# Fitting a minibinder to a PadR family regulator

How can a small helical protein cover exposed nonpolar side chains while accommodating the charges among them? This site on a PadR family transcriptional regulator from Actinomycetes posed that problem, with tyrosines, prolines and a methionine lying amid lysines, arginines and acidic residues.

Target sequence: MSLRMALLTLIAGEPRSGYDIGQEFDGVLKFVWHAKPTQVYPELKRLAAEGLIRKQEEGPRGRRPYEITEDGQTELRQWLTATPPDHSLRNETVLRSFALWLVEPEEANAFLSNELEYHRMRLRGMRVLTKNLDLGRPADRAALLGLEAGIRRLEAMISWAEWAIETVQAWPTGEEQTSA

Starting binder sequence: GLTLEEFVDRYRDLAEEFRARSNEMEGIFDAAFALGDGPNGEKNLTPEARARLEQLEDEYYELNRMALAVHAAAFPQLADDFEEYYQATREINR

This is the structural model for those sequences.
């Protein structure tokens, strides 16, 4: 259900092909929404069959972007005003951290260090995307809200990971635990 | 590490592979929805088409893993010149 609204939101900002949408789910929207390509394409066809989006003429490399229709904008607007947000939270990095006592501190450090670098890379990417926004466009002004939310989440995860790495370095090793 | 040129060459090859699978996936769904039933056109997928979509999905995940490896191989240079590498990927994906 929310995949439908995620697709309408992306397409309302500018016309997008299924390939463009796949790249967005692997990039900017990774922290907001995930969908398999085999879920995205049939949803695009459903939205088109319902008259909420329509396919443009084929462009270079076989690209055929969808654009939002007036009916699609109306449905998106109704969703924004009438449907409460889903506040569910999932964070596998944090979930895994609850189990780090099962491994040696060196293994915990390796996990946390990889997560730190991952989040640093994502933060750099989001900053570049933010820098390239055209704030003269209403869709880009709204995109700034989402990108800033993402940046602040990444900064918090980085800060947490740095603290966690230092904290884990003080954990007893297996030899010290056995001796106690 | 990879120079920008080495990174671009490897990334372009992967992008072509991604596009090929994406285009085939879309074509399979295009054919199913062209048979009618409006929003319910996914019901028209044959068992053979569903099996092919599973294969394509597995190949897509493998390509994603390979793309992560290319980024890892470029890491020292990519970390130092991130915006330049990022803009190159945007151009390849355009």
């Amino acid at each position: 259900m929310s995949l439908r609204m995620a697709l309408l939101t992306l397409i309302a900002g500018e016309p997008r092909s299924g390939y463009d949408i796949g790249q967005e789910f692997d990039g900017v929207l990774k922290f907001v929404w995930h969908a398999k390509p085999t879920q995205v394409y049939p949803e695009l066809k459903r939205l088109a069959a319902e008259g909420l989006i329509r396919k443009q003429e084929e462009g270079p490399r076989g690209r055929r972007p969808y654009e939002i229709t007036e009916d699609g904008q109306t449905e998106l607007r109704q969703w924004l005003t009438a449907t409460p947000p889903d506040h569910s939270l999932r964070n596998e990095t944090v979930l895994r951290s609850f189990a780090l006592w099962l491994v040696e501190p060196e293994e915990a450090n390796a996990f946390l260090s990889n997560e730190l670098e991952y989040h640093r890379m994502r933060l750099r990417g989001m900053r570049v995307l933010t820098k390239n926004l055209d704030l003269g466009r209403p869709a880009d002004r709204a995109a700034l809200l989402g990108l800033e939310a993402g940046i602040r989440r990444l900064e918090a995860m980085i800060s947490w990971a740095e603290w966690a790495i230092e904290t884990v370095q003080a954990w007893p090793t297996g030899e010290e635990q056995t001796s106690a | 590490g990879l120079t920008l040129e080495e990174f671009v060459d490897r990334y372009r090859d992967l992008a072509e592979e991604f596009r090929a699978r994406s285009n085939e996936m879309e074509g399979i769904f295009d054919a199913a929805f062209a048979l009618g039933d409006g929003p319910n056109g996914e019901k028209n997928l044959t068992p053979e088409a569903r099996a092919r979509l599973e294969q394509l999905e597995d190949e897509y995940y493998e390509l994603n893993r390979m793309a992560l490896a290319v980024h890892a191989a470029a890491f020292p240079q990519l970390a130092d010149d991130f915006e330049e590498y990022y803009q190159a990927t945007r151009e390849i994906n355009r």

All structures and changes in binding described here came from computation, with no measurement behind them. Each round edited the parent sequence, meaning the best design so far, and only a variant that ranked better replaced it. Residues belong to the binder unless identified as the target's.

## The first helix and its neighbors

Round 1 combined F18V, E26I, F33I and E57M. F18 had grazed target Y19, and F33 had rested on target P42, K45 and R46. E26 had lain against target Y41 and formed salt bridges with target K45 and K55, while E57 had paired with target K36 and hydrogen-bonded to target T38. Predicted affinity was far lower. No reliable pose emerged, so the new contacts were unknown. Stripping carboxylates from their polar partners was a plausible cause, but no edit could be blamed individually.

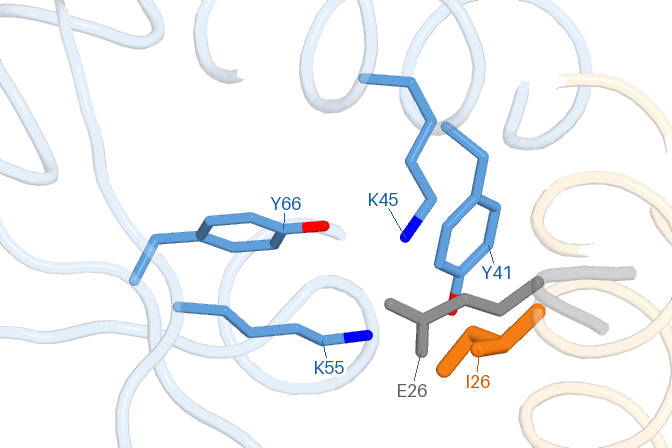
E26I is laid onto the parent's pose near target Y41, K45 and K55, with the old side chain gray, the new one orange and target residues blue. These views use one predicted model apiece and draw its polar contacts as dashes; a bond that most other predictions lack is treated as absent in the text.

Round 2 made Y60R in the second helix, where the tyrosine had leaned on target P37. The edit was predicted to weaken binding. Arginine kept that contact and hydrogen-bonded to the backbone of target G22, but N93 lost its bond to target Y19. An aromatic ring probably covered the proline better than a flexible chain.

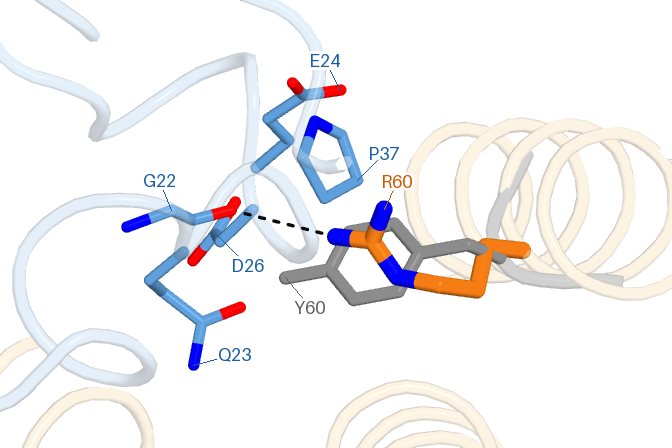
Y60R is shown near target G22, D26 and P37.

Round 3 tried F18V alone, shrinking the first-helix residue that had brushed target Y19. The variant ranked better and became the parent sequence. Valine only skimmed target Y19 and Q23, but S22 gained a hydrogen bond to target Y41, and E57 reached target P37 and the backbone of target T38. Less bulk may have let the neighbors settle closer. Round 1 had therefore concealed an edit that was favored by itself.

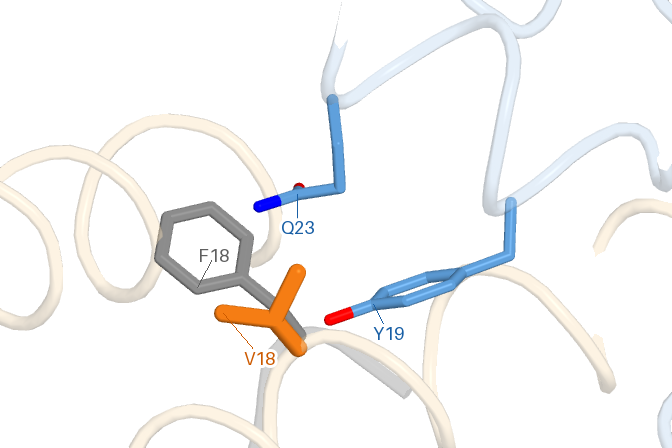
F18V is shown beside target Y19 and Q23.

Round 4 brought together A32E, G36D, Y60M and I92L. A32 and G36 had lacked steady partners, Y60 had covered target P37, and I92 had just reached target R61. The calculation strongly disfavored the set. The new acids found no lasting partner, while M60 and L92 kept their predecessors' contacts. Elsewhere, Y61 left target K36 and P37, and F33 left target R46. Losing the ring at position 60 may again have mattered, though its share was not isolated.

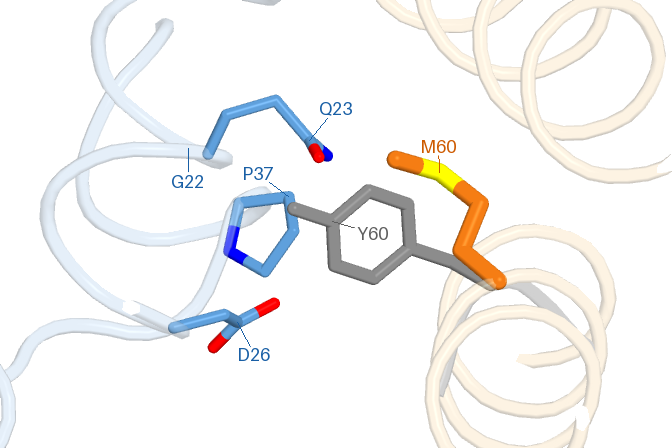
Y60M is shown near target Q23, D26 and P37.

Round 5 introduced E16A, R19V, L53I and Y86R. E16 had grazed target R61, R19 had touched target Y19 and R61, and L53 had met target T38. Y86 had no steady contact in this parent. The variant ranked worse. A16 and V19 no longer reached target R61, although V19 retained target Y19, I53 retained target T38, and R86 met target N132. Any relief from separating the like charges of R19 and target R61 was apparently outweighed.

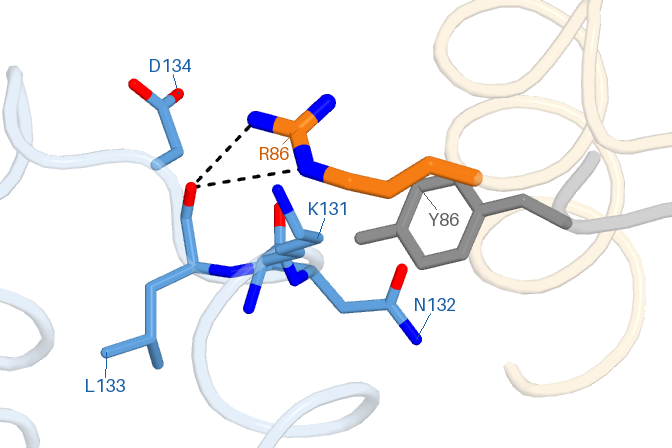
Y86R is shown with target K131, N132, L133 and D134.

## The connecting loop and the second helix

Round 6 placed P39L in the loop after the first helix, where proline had sat against target A49. Predicted affinity was higher, and the edit was carried forward. Leucine made only glancing contact with target R46, A49 and E50, yet farther away L68, H71 and F75 gained packing against target Y118, M121 and E117, respectively. Releasing proline's backbone constraint may have allowed the second helix to seat differently.

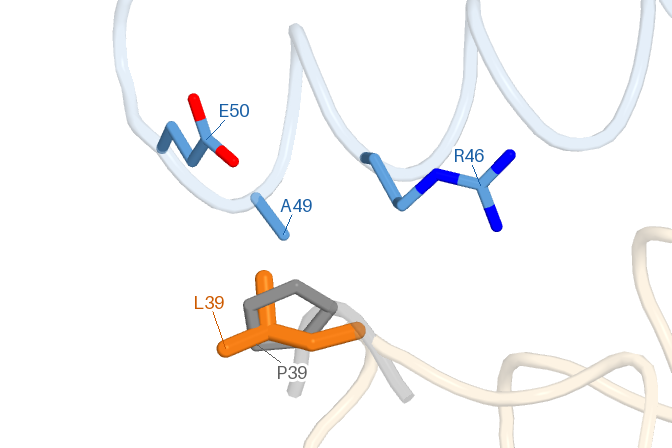
P39L is shown alongside target R46, A49 and E50.

Round 7 reversed a charge with E57R. The glutamate had nestled against target K36, P37 and T38, hydrogen-bonding to the threonine's side chain and backbone. The edit was predicted to be very harmful. Arginine scarcely reached target T38, and L53, L68 and H71 lost their packing. With these neighbors, a long cation probably could not replace a hydrogen-bond acceptor beside a target lysine.

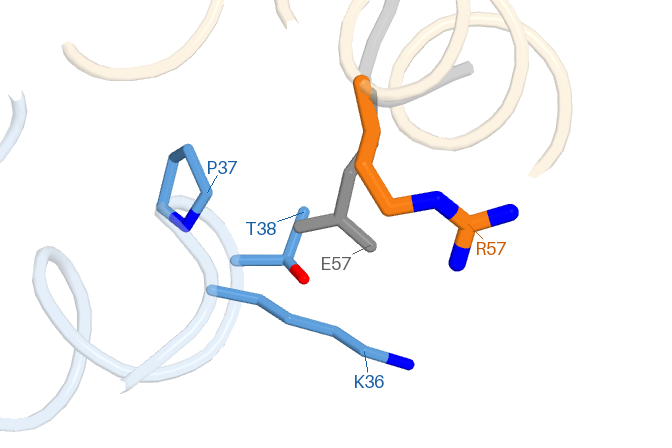
E57R is shown next to target K36, P37 and T38.

Round 8 tested P76R late in the second helix, where proline had lightly touched target E117. The edit was predicted to be harmless but offered no gain, so the parent sequence stood. Arginine packed against that glutamate and formed a salt bridge with it. Exposed ion pairs often barely repay the cost of shedding water, which may have been the case here.

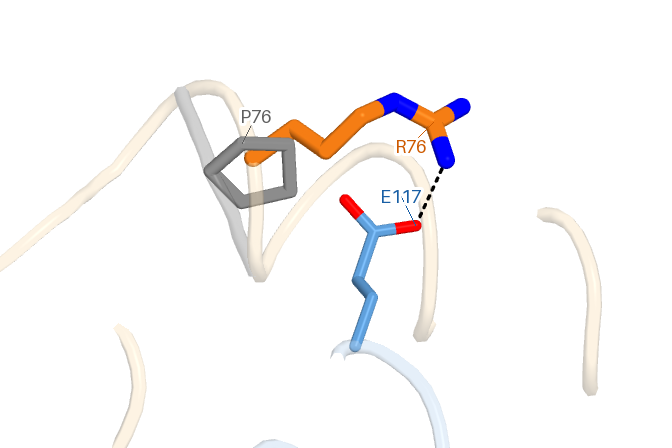
P76R is shown with target E117.

Round 9 made N64D, at an asparagine that had lain against target D26. The calculation disfavored it. The new aspartate sat near the target's carboxylate, while L53 and L68 lost contact with target T38 and Y118, respectively. Because the side chain hardly changed shape, charge repulsion was the likely cause.

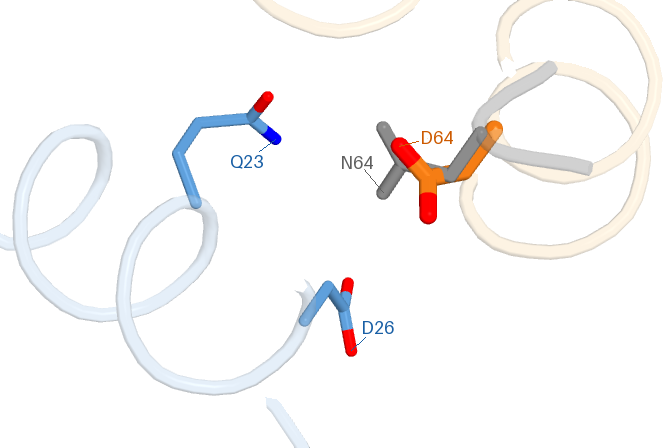
N64D is shown near target Q23 and D26.

Round 10 lengthened a side chain with A72M, where alanine had barely reached target M121. Predicted affinity was essentially unchanged, and the edit was set aside. Methionine spread over target E117, Y118 and M121. The contacts did not explain why this broader coverage brought no benefit.

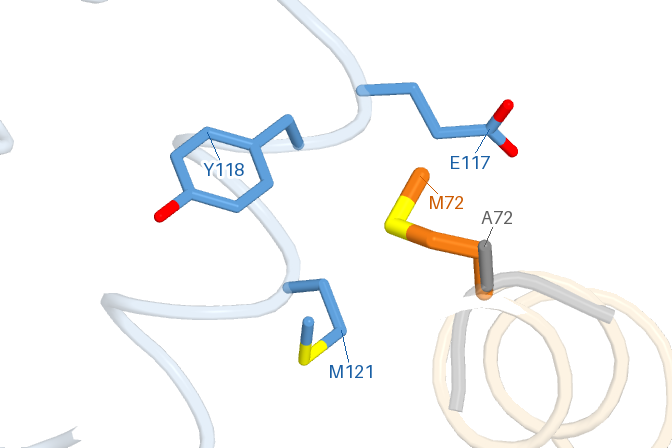
A72M is shown beside target E117, Y118 and M121.

## The third helix and its flanks

Round 11 changed the binder's terminal residue with R94Y. The arginine's backbone had hydrogen-bonded to target R61. This variant ranked worse. Tyrosine lay against target R63 instead, and although Y60 and N64 gained hydrogen bonds, L68 and H71 lost their packing. The altered tail may have shifted the binder away from target Y118 and M121.

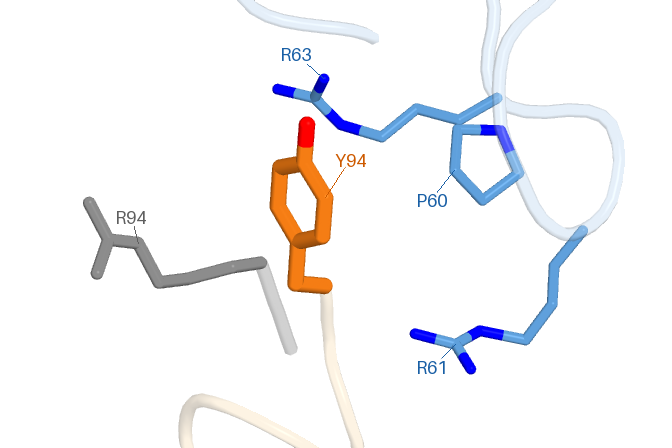
R94Y is shown with target P60, R61 and R63.

Round 12 combined F29L, E57W, F82W and N93L. F29 had covered target T38, Y41 and P42, and F82 had rested on target M121 and R124. E57 and N93 had hydrogen-bonded to target T38 and Y19, respectively. The set was predicted to weaken binding greatly. The complex could not be modelled with confidence, leaving lost hydrogen bonds and crowding by tryptophan as conjectures.

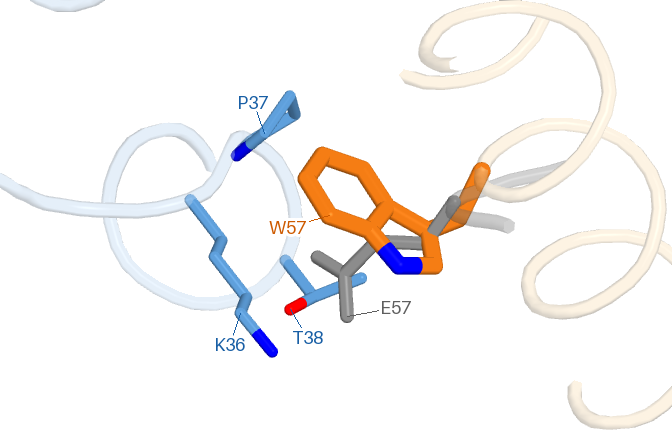
E57W is shown near target K36, P37 and T38.

Round 13 put I92E near the end of the third helix, where isoleucine had skimmed target R61. Predicted affinity was lower. Glutamate packed against that arginine without forming a salt bridge, while L68, H71 and F75 lost the contacts gained in round 6. That distant loss may have outweighed any local attraction.

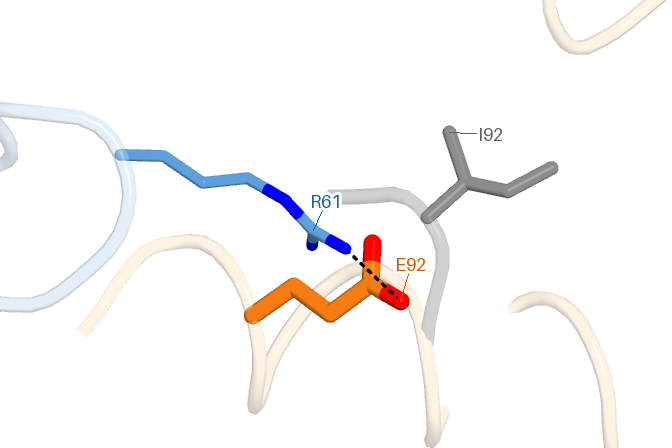
I92E is shown beside target R61, with the old binder laid onto the new pose.

Round 14 joined A72M and P76R with A79G and R90V. A72, P76 and the loop residue A79 had lightly touched target M121, E117 and R124, respectively. R90 had paired with target E24 and leaned on target L129. The combination was favored by the calculation and became the parent sequence.

M72 and R76 repeated the contacts they had made singly, the backbone of G79 hydrogen-bonded to target R124, and V90 grazed target L129 and N132. Since A72M and P76R had each been neutral, the gain presumably came from the other edits or from cooperation within the set.

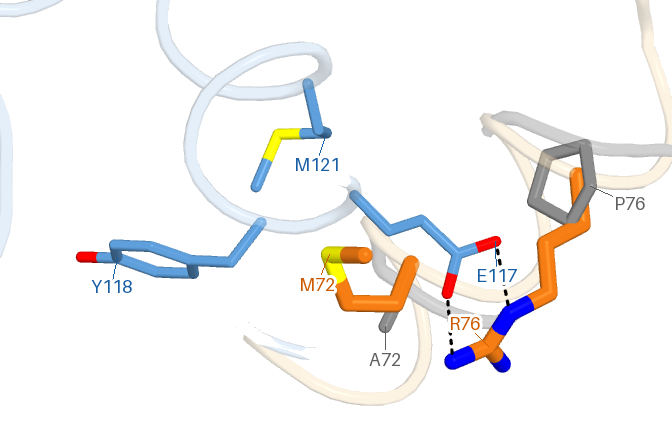
A72M and P76R are shown with target E117, Y118 and M121.

Round 15 removed a charge with D80Q in the loop before the third helix, where aspartate had brushed target R124. The variant ranked about level with the parent sequence and was not kept. Glutamine touched the arginine just as faintly, suggesting that this charge had contributed little.

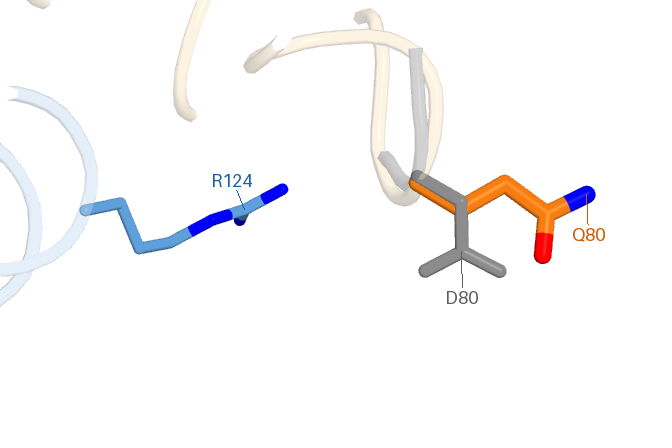
D80Q is shown near target R124.

## Across the helical face

Round 16 made M25W, F75Y, F82E and E91K. M25 had contacted target P37 and Y41, and F75 had lain among target E117, R120, M121 and R124. F82 had covered target M121 and R124, while E91 had no steady partner. Together the edits were predicted to be harmful.

W25 exchanged target Y41 for target T38, Y75 kept the same neighbors, and K91 remained unengaged. E82 formed a salt bridge with target R124 but left target M121, and E57 lost its bond to the backbone of target T38. Reduced nonpolar cover or crowding near that threonine could have been responsible.

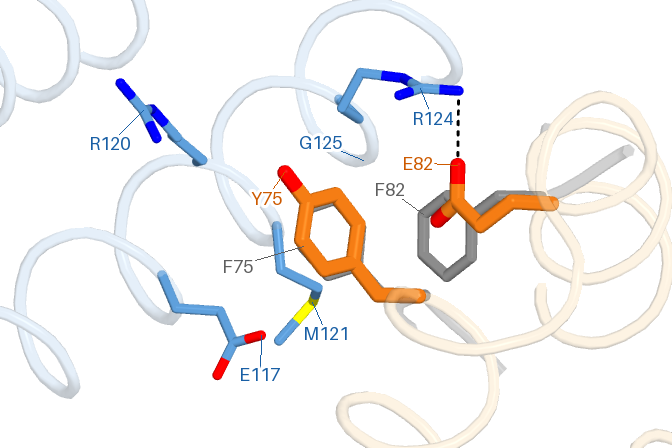
F75Y and F82E are shown among target E117, R120, M121 and R124.

Round 17 combined S22D, E26D, E57R and Y61A. S22 had hydrogen-bonded to target Y41, and E26 had paired with target K45 and K55. E57 and Y61 had both covered target K36 and P37, bonding to target T38 and H34, respectively. Predicted affinity was about the same, so the parent sequence stayed.

D22 bonded to target Y41 and the backbone of target Y19, and D26 kept the salt bridges. R57 packed against target T38, while A61 made no steady contact. Given the large penalty for E57R in round 7, the accompanying edits or the newer parent apparently compensated, a reminder that an edit's effect can depend on its surroundings.

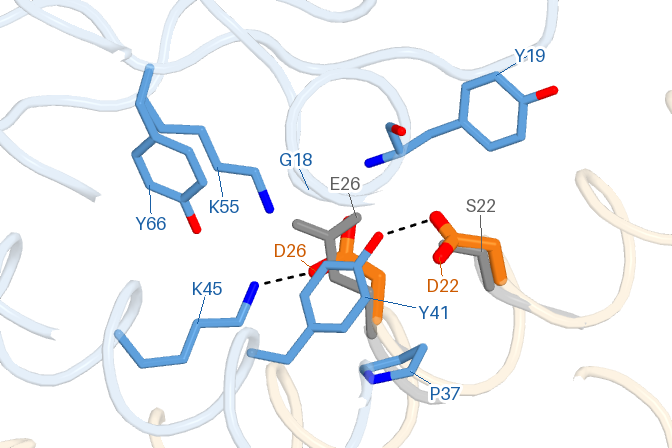
S22D and E26D are shown near target Y19, Y41, K45 and K55.

## The whole interface

The best design came from round 14 and carried F18V, P39L, A72M, P76R, A79G and R90V. It ranked far better than the start, and its interface was modelled with confidence.

Final binder sequence: GLTLEEFVDRYRDLAEEVRARSNEMEGIFDAAFALGDGLNGEKNLTPEARARLEQLEDEYYELNRMALAVHMAAFRQLGDDFEEYYQATVEINR

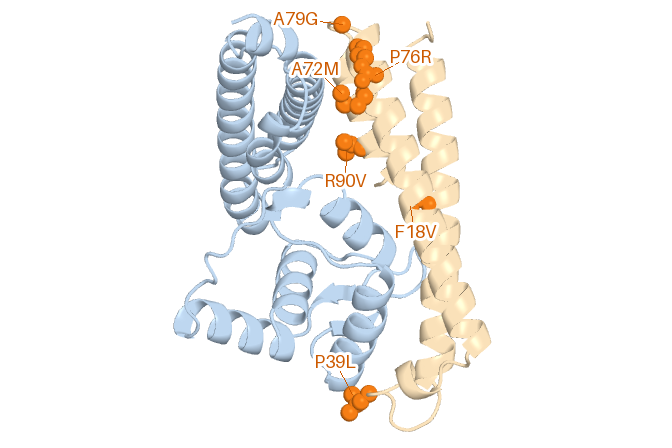
The final complex is shown with the target pale blue, the binder pale orange and the side chains that differ from the start as orange spheres.

The predictions favored a binder that covered target P37, Y41 and P42 with nonpolar or aromatic side chains at positions 25, 29, 33, 60 and 61. Acids at 26, 30 and 42 met target K45, K55 and R46 around that patch, while S22, E57 and N93 supplied hydrogen bonds. On the patch around target Y118 and M121, the preferred design placed L68, H71, M72, F75 and F82. Many of these roles rested on modelled contacts rather than isolated edits.

At the margins, the calculation preferred the smaller valine at 18 and leucine over proline at 39, and it favored M72, R76, G79 and V90 as a group. It argued against an acid at 64 facing target D26, arginine at 60, glutamate at 92, tyrosine at 94, and a lone charge reversal at 57. Above all, it favored keeping both patches seated, since an added local contact did not by itself ensure higher predicted affinity.